User: How can a helical binder grip a surface that mixes small hydrophobic side chains with exposed loop backbone, tyrosines and acidic groups? That is the problem at this site on a bacterial glutathione S-transferase domain protein.

Target: MAQPIYKIASAQDWTTARAVGQLVGTPVDMADGYIHFSTAAQLAETLEKHYRGASGLVLATIDPDLISADLVWEPSRGGQLFPHLYAPLPMAAVIAERDLAARPDGGFDLPEIS

Starting binder: QRRELEELIDEILRILEEARRIVERLRRLAGRGSPRADRAFNRWSRVLELIEEVAEEARYGGNAEVVYIIYELVASLRYFLRRLLARAEAEQRR

Co-folded model of the target and the binder:
Amino acid sequence: MAQPIYKIASAQDWTTARAVGQLVGTPVDMADGYIHFSTAAQLAETLEKHYRGASGLVLATIDPDLISADLVWEPSRGGQLFPHLYAPLPMAAVIAERDLAARPDGGFDLPEIS
Amino acid sequence: QRRELEELIDEILRILEEARRIVERLRRLAGRGSPRADRAFNRWSRVLELIEEVAEEARYGGNAEVVYIIYELVASLRYFLRRLLARAEAEQRR
């Protein structure tokens, strides 16, 4: 398996995705026209810049080999390449998920990400 | 009951028809689009196709809970698409 990538979504969006069988996108994904992911190295910055203090989040670990046909690595803010999916995300590509709780200061405790 | 389920399915299909028209309109307003824009419009089409497929599967199986979830989802997507269209039309008049 290639290095995993990560999706952050609200618990509500995730519940809908599980019922449908695929994640169609978070509100930001719908606005941008593709599903956003982070690499392990990008995850802390994504949480700090876009999710600080948020509650009810799910962190999902994704197997990029299962979505490679529609996954494109494109420059985003700061010029780094980010993985973008131009399809719904099948739940079959999810290899792990967990609830992600904010600390009282609004940050997040991330487990070691391999 | 079953009658309520069929009414909800009918509403989902009406919303999907509108959503498809909005996506077609957005694609026309974009004209000769960039590859990134083309991929985004193609993704919208795939999303709407998926929703119809899952709705019909839930209808056939009598799964009212899934049909209700799909109704809320597609209503949300239509609202979002209407906002995108309003912005695109406003930019056209600039």

Model: It has to cover nonpolar surface while giving partners to the polar groups it buries. The structures and binding effects here are model predictions, so experiments might show something different.

Initially, binder R39 and R46 on helix 2 form salt bridges with target E74 and D70, respectively, while binder R43 hydrogen-bonds to the backbone of target V24 and G33. Helix 3 lays hydrophobic side chains over target T16, V24 and M30. Each round is compared with the parent sequence, the best design so far.

User: What does A40→I do on binder helix 2?

Model: The modelled interaction gets stronger. Alanine touches only target G33, whereas isoleucine also reaches target Y86, probably filling space beside the ring. Binder R36 also gains contacts with target Y34 and Y86. I40 joins the parent sequence.

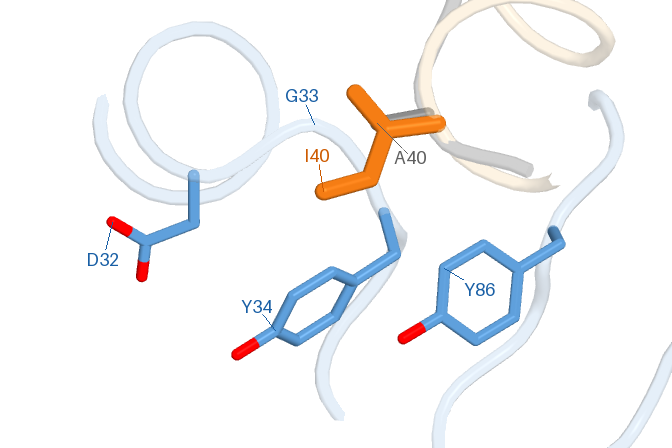
A40→I near target G33 and Y86, with the old side chain gray, the new one orange and target residues blue. The close-ups each come from a single predicted structure, whose polar contacts are dashed; the text counts only contacts that most of the models share.

User: What about I69→V + L73→D on helix 3?

Model: Predicted binding is reduced, so neither is kept. Binder position 69 trades target A19 for Q12, and aspartate 73 sits against target V24 and M30. A charge on that nonpolar patch may be costly, though the mutations are not separated.

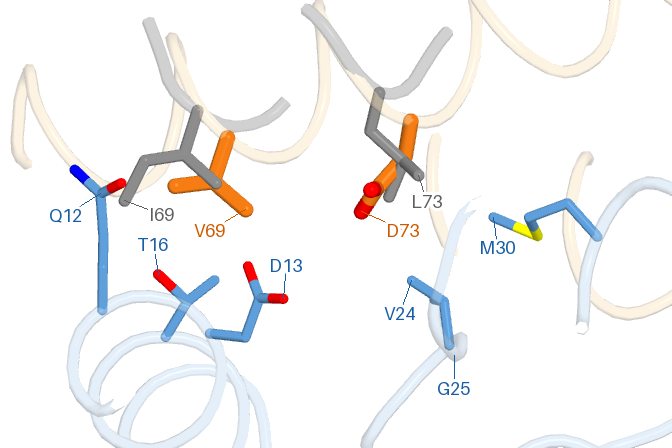
I69→V + L73→D near target Q12, T16, V24 and M30.

User: And L77→W, further along that helix?

Model: This is computed to be strongly unfavorable, and leucine stays. It rests against target V24 and M30, where an indole may be too bulky. The variant has no reliable bound arrangement to confirm that.

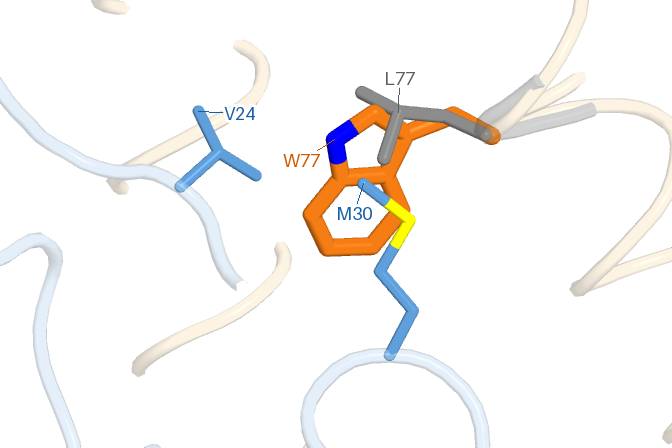
L77→W overlaid on the parent's pose, beside target V24 and M30.

User: How does R39→Q + L73→F fare?

Model: The modelled interaction gets much weaker, and the pair is dropped. Glutamine loses arginine's salt bridge to target E74 and its contact with target V72, while binder R36 loses hydrogen bonds. Phenylalanine adds target T16 and M30 to leucine's V24 contact, but touching more residues need not mean fitting better.

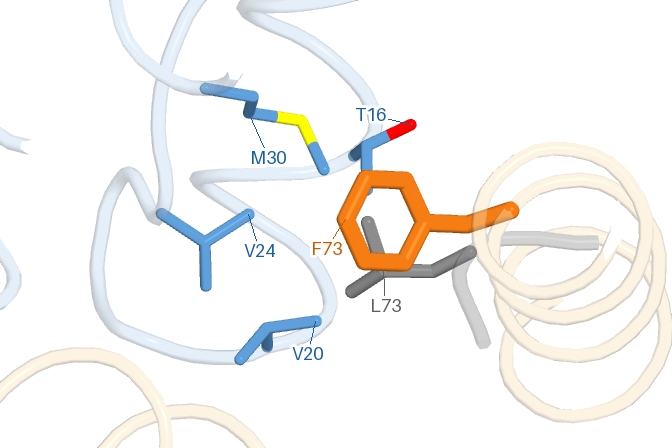
L73→F among target T16, V20, V24 and M30.

User: What happens with R36→M + I40→L on helix 2?

Model: The predicted effect is strongly negative, so the parent sequence stands. Binder R36 hydrogen-bonds to target Y34 and Y86 and pairs with target E74, whereas methionine only grazes the latter two. Leucine keeps isoleucine's partners. Either the lost polar contacts or leucine's different branching could matter.

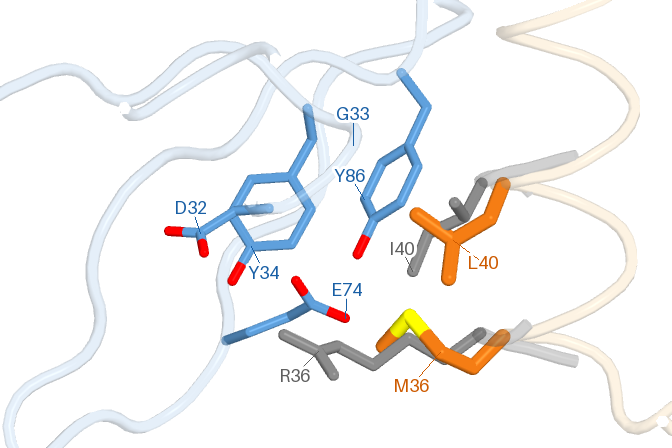
R36→M + I40→L near target G33, Y34, E74 and Y86.

User: And L73→K alone?

Model: Predicted binding is greatly reduced, and L73 stays. Lysine gives up packing against target V24 for a salt bridge to target D13 and a hydrogen bond to the target's G25 backbone. Binder R43, V47 and I69 each lose a contact. The polar gains apparently cannot repay the disturbed fit.

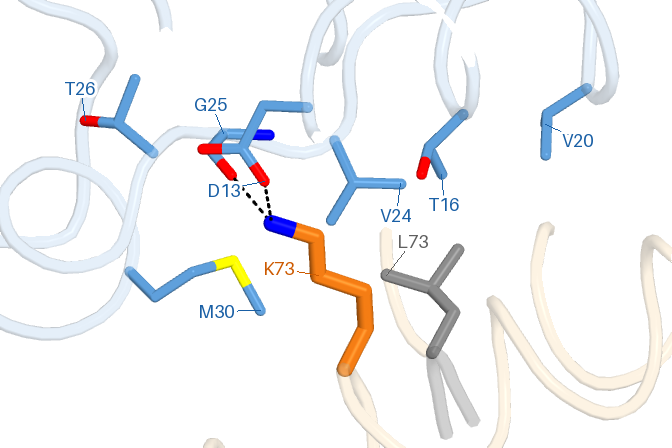
L73→K near target D13, V24 and G25.

User: What comes of R36→Y + V54→D, both on helix 2?

Model: The variant is expected to be a much weaker binder and is set aside. Tyrosine leans on target Y86 but lacks arginine's salt bridge and hydrogen bonds. Aspartate only brushes target V20, where valine offers a nonpolar match. Either loss could contribute.

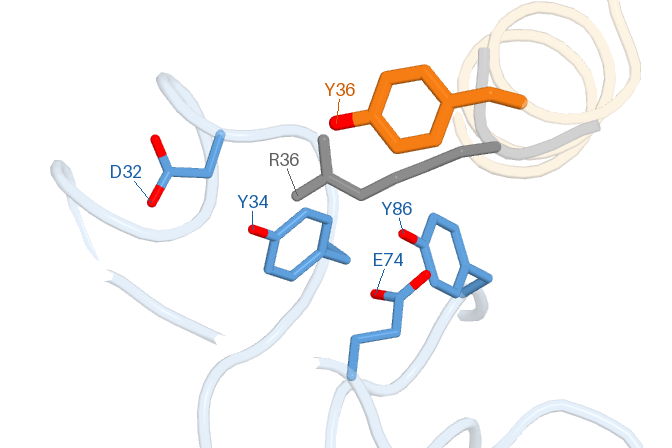
R36→Y near target Y34, E74 and Y86.

User: How about R39→H + R43→G?

Model: The pair is computed to be highly unfavorable and is discarded. No dependable complex emerges. The parent's arginines reach target E74 and the backbone of target V24 and G33. Histidine is shorter and mostly neutral, while glycine has no side chain and may loosen the helix.

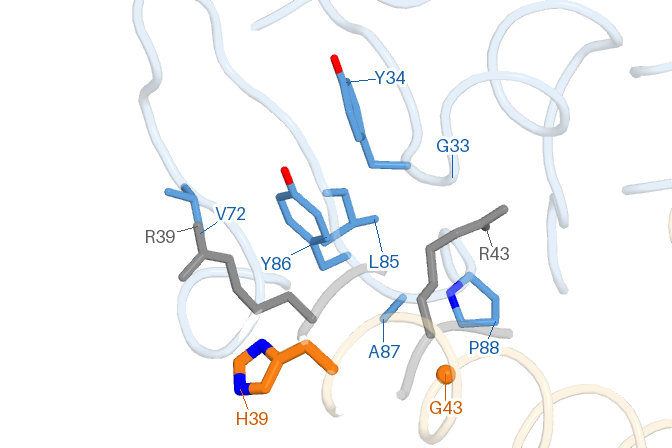
R39→H + R43→G near target G33, Y34, V72 and Y86.

User: What does E17→R + F80→S do?

Model: Predicted binding is essentially unchanged, and neither is adopted. Binder position 17, on helix 1, makes no lasting target contact either way. On helix 3, serine keeps target M30 but loses phenylalanine's contacts with target P27 and A31, suggesting that the ring is dispensable.

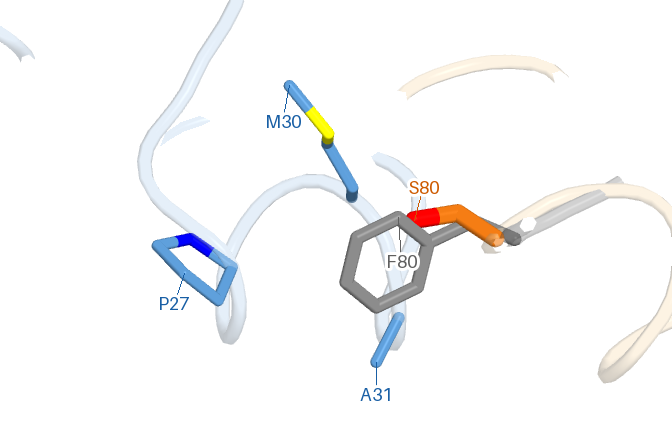
F80→S beside target P27, M30 and A31.

User: And R43→I by itself?

Model: The modelled interaction gets far weaker, so the mutation is rejected. Arginine lies against target G33, Y34, Y86 and A87 while donating hydrogen bonds to target backbone. Isoleucine lacks both the reach and the donor, a plausible reason why the variant cannot be placed with confidence.

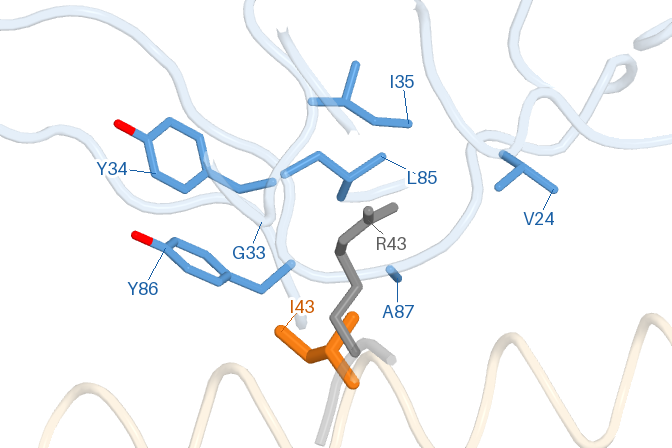
R43→I overlaid on the parent's pose, near target V24, G33, Y34 and Y86.

User: What about R39→Y + L50→W on helix 2?

Model: The predicted effect is sharply negative, and both are left behind. Tyrosine removes the charge facing target E74, and tryptophan may crowd leucine's place against target V20, Q22 and P88. The bound geometry is too uncertain to distinguish these explanations.

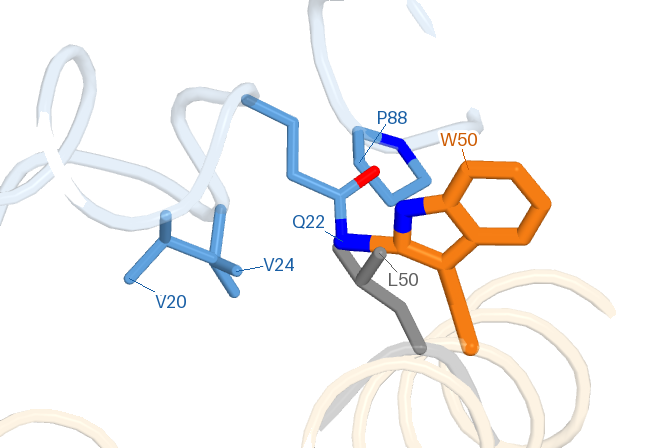
L50→W near target V20, Q22, V24 and P88.

User: How does R43→Y + V47→S turn out on the same helix?

Model: Predicted binding is improved, and both enter the parent sequence. Tyrosine keeps arginine's packing partners and the hydrogen bond to target V24 backbone, losing the bond to G33 but adding packing against V24. Its hydroxyl-tipped ring seems suited to this mixed surface. Serine retains target V24 and releases P88, while binder N42 gains a hydrogen bond to target Y86 backbone. Neither mutation can be credited alone.

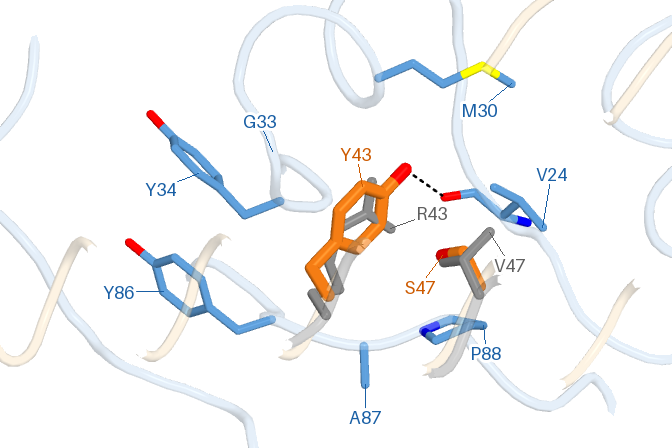
R43→Y + V47→S among target V24, G33, Y34, Y86 and P88.

User: What follows from L50→F + A88→V?

Model: The predicted effect is about neutral, so neither is retained. Phenylalanine keeps target V20 and Q22 and exchanges P88 for V24, apparently an even trade overall. Binder position 88, on helix 3, has no persistent target contact before or after.

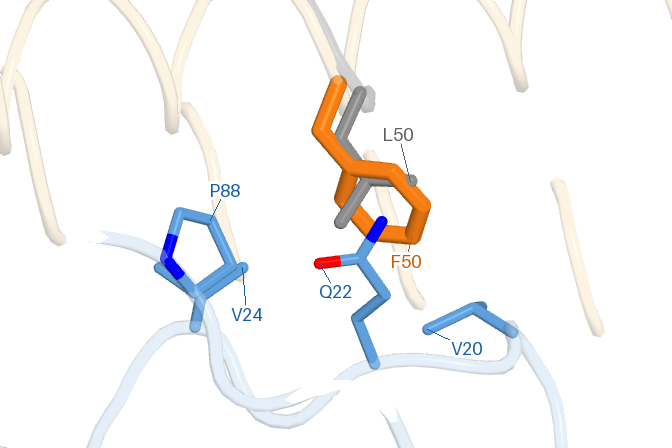
L50→F near target V20, Q22, V24 and P88.

User: And I40→T?

Model: The modelled interaction stays about as strong, and I40 remains. Threonine touches target G33 and Y86 just as isoleucine does. Both branch at the beta carbon, so shape may matter more here than being wholly nonpolar.

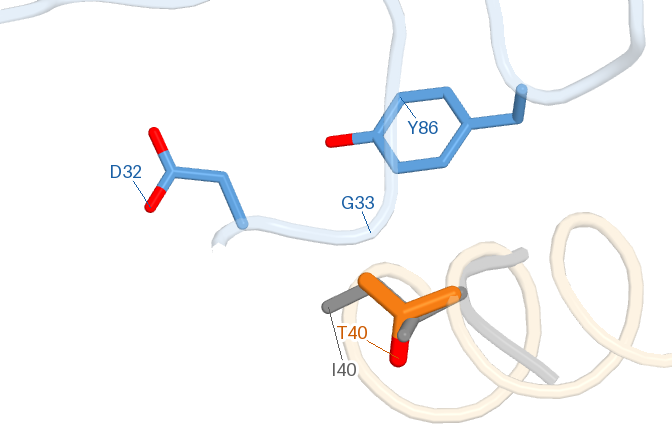
I40→T beside target D32, G33 and Y86.

User: What does R39→K + Y43→E do?

Model: This variant is expected to be a far weaker binder and is not kept. Its placement is unreliable, so any explanation is tentative. Glutamate removes the ring lying against target Y34 and Y86 and brings negative charge toward an already acidic site. Lysine stays positive but may not reproduce arginine's pairing with target E74.

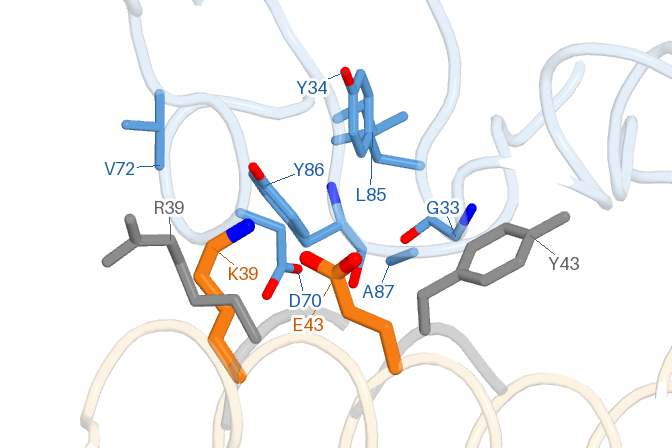
R39→K + Y43→E overlaid on the parent's pose, near target Y34, D70, V72 and Y86.

User: How about L77→F + F80→M?

Model: Predicted binding hardly moves, leaving the parent sequence in place. Binder F77 adds target V24 to leucine's M30 contact, while binder M80 keeps target A31 but loses P27 and M30. Packing seems simply to be redistributed.

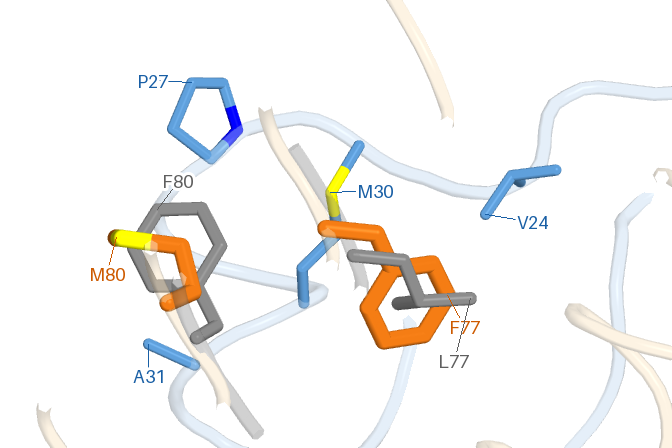
L77→F + F80→M near target V24, P27, M30 and A31.

User: What happens with R36→A?

Model: It is computed to be roughly neutral, and R36 stays. Alanine loses the hydrogen bond to target Y34 and the salt bridge to target E74, so the contacts alone do not explain the result. Binder R39 also pairs with that glutamate and may suffice. This cautions against blaming the earlier paired results on losing R36.

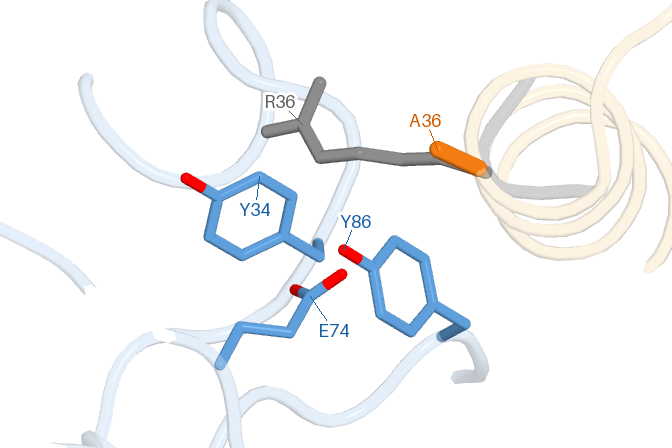
R36→A near target Y34, E74 and Y86.

User: And R36→Y + S47→P?

Model: Predicted binding is greatly reduced, and the pair is dropped. Tyrosine 36 has no stable target partner. Proline adds target P88 to serine's V24 contact, but binder Y43 loses packing against target V24, and binder L50 against target P88. Since alanine is tolerated at 36, proline distorting helix 2 is a reasonable, unproven explanation.

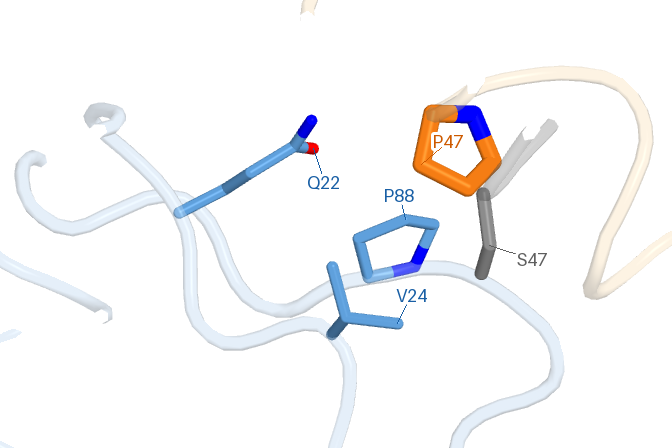
S47→P near target Q22, V24 and P88.

User: Which design is best overall?

Model: The one carrying A40→I + R43→Y + V47→S. It is expected to be a much stronger binder than the start, and its interface is confidently modelled.

Final binder: QRRELEELIDEILRILEEARRIVERLRRLAGRGSPRADRIFNYWSRSLELIEEVAEEARYGGNAEVVYIIYELVASLRYFLRRLLARAEAEQRR

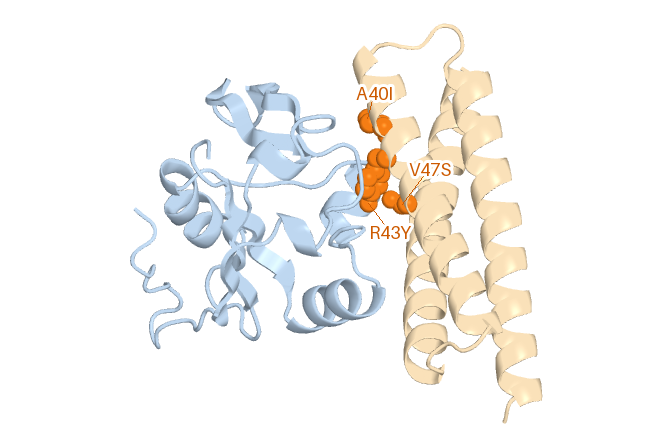
The final complex, with the target pale blue, the binder pale orange and side chains that differ from the start as orange spheres.

User: So what does this target want from a binder?

Model: The predictions favor an interface centered on helix 2. Binder position 43 suits a long side chain that both packs against target Y34 and Y86 and donates a hydrogen bond to target V24 backbone: arginine, or better, tyrosine together with serine at 47. Position 40 suits beta-branched isoleucine or threonine against target G33 and Y86.

Binder R39, facing target E74, looks worth keeping, although its unfavorable replacements all come with another mutation. Binder R46 pairs with target D70 but is untested. Leucine at 73, and leucine or phenylalanine at 50 and 77, cover the nonpolar patch around target V20, V24 and M30. Binder positions 36 and 80 tolerate small side chains.

The predictions argue against isoleucine at 43, lysine at 73 and tryptophan at 77. Paired mutations also cast doubt on glycine or glutamate at 43, proline at 47, tryptophan at 50, and aspartate against the nonpolar patch.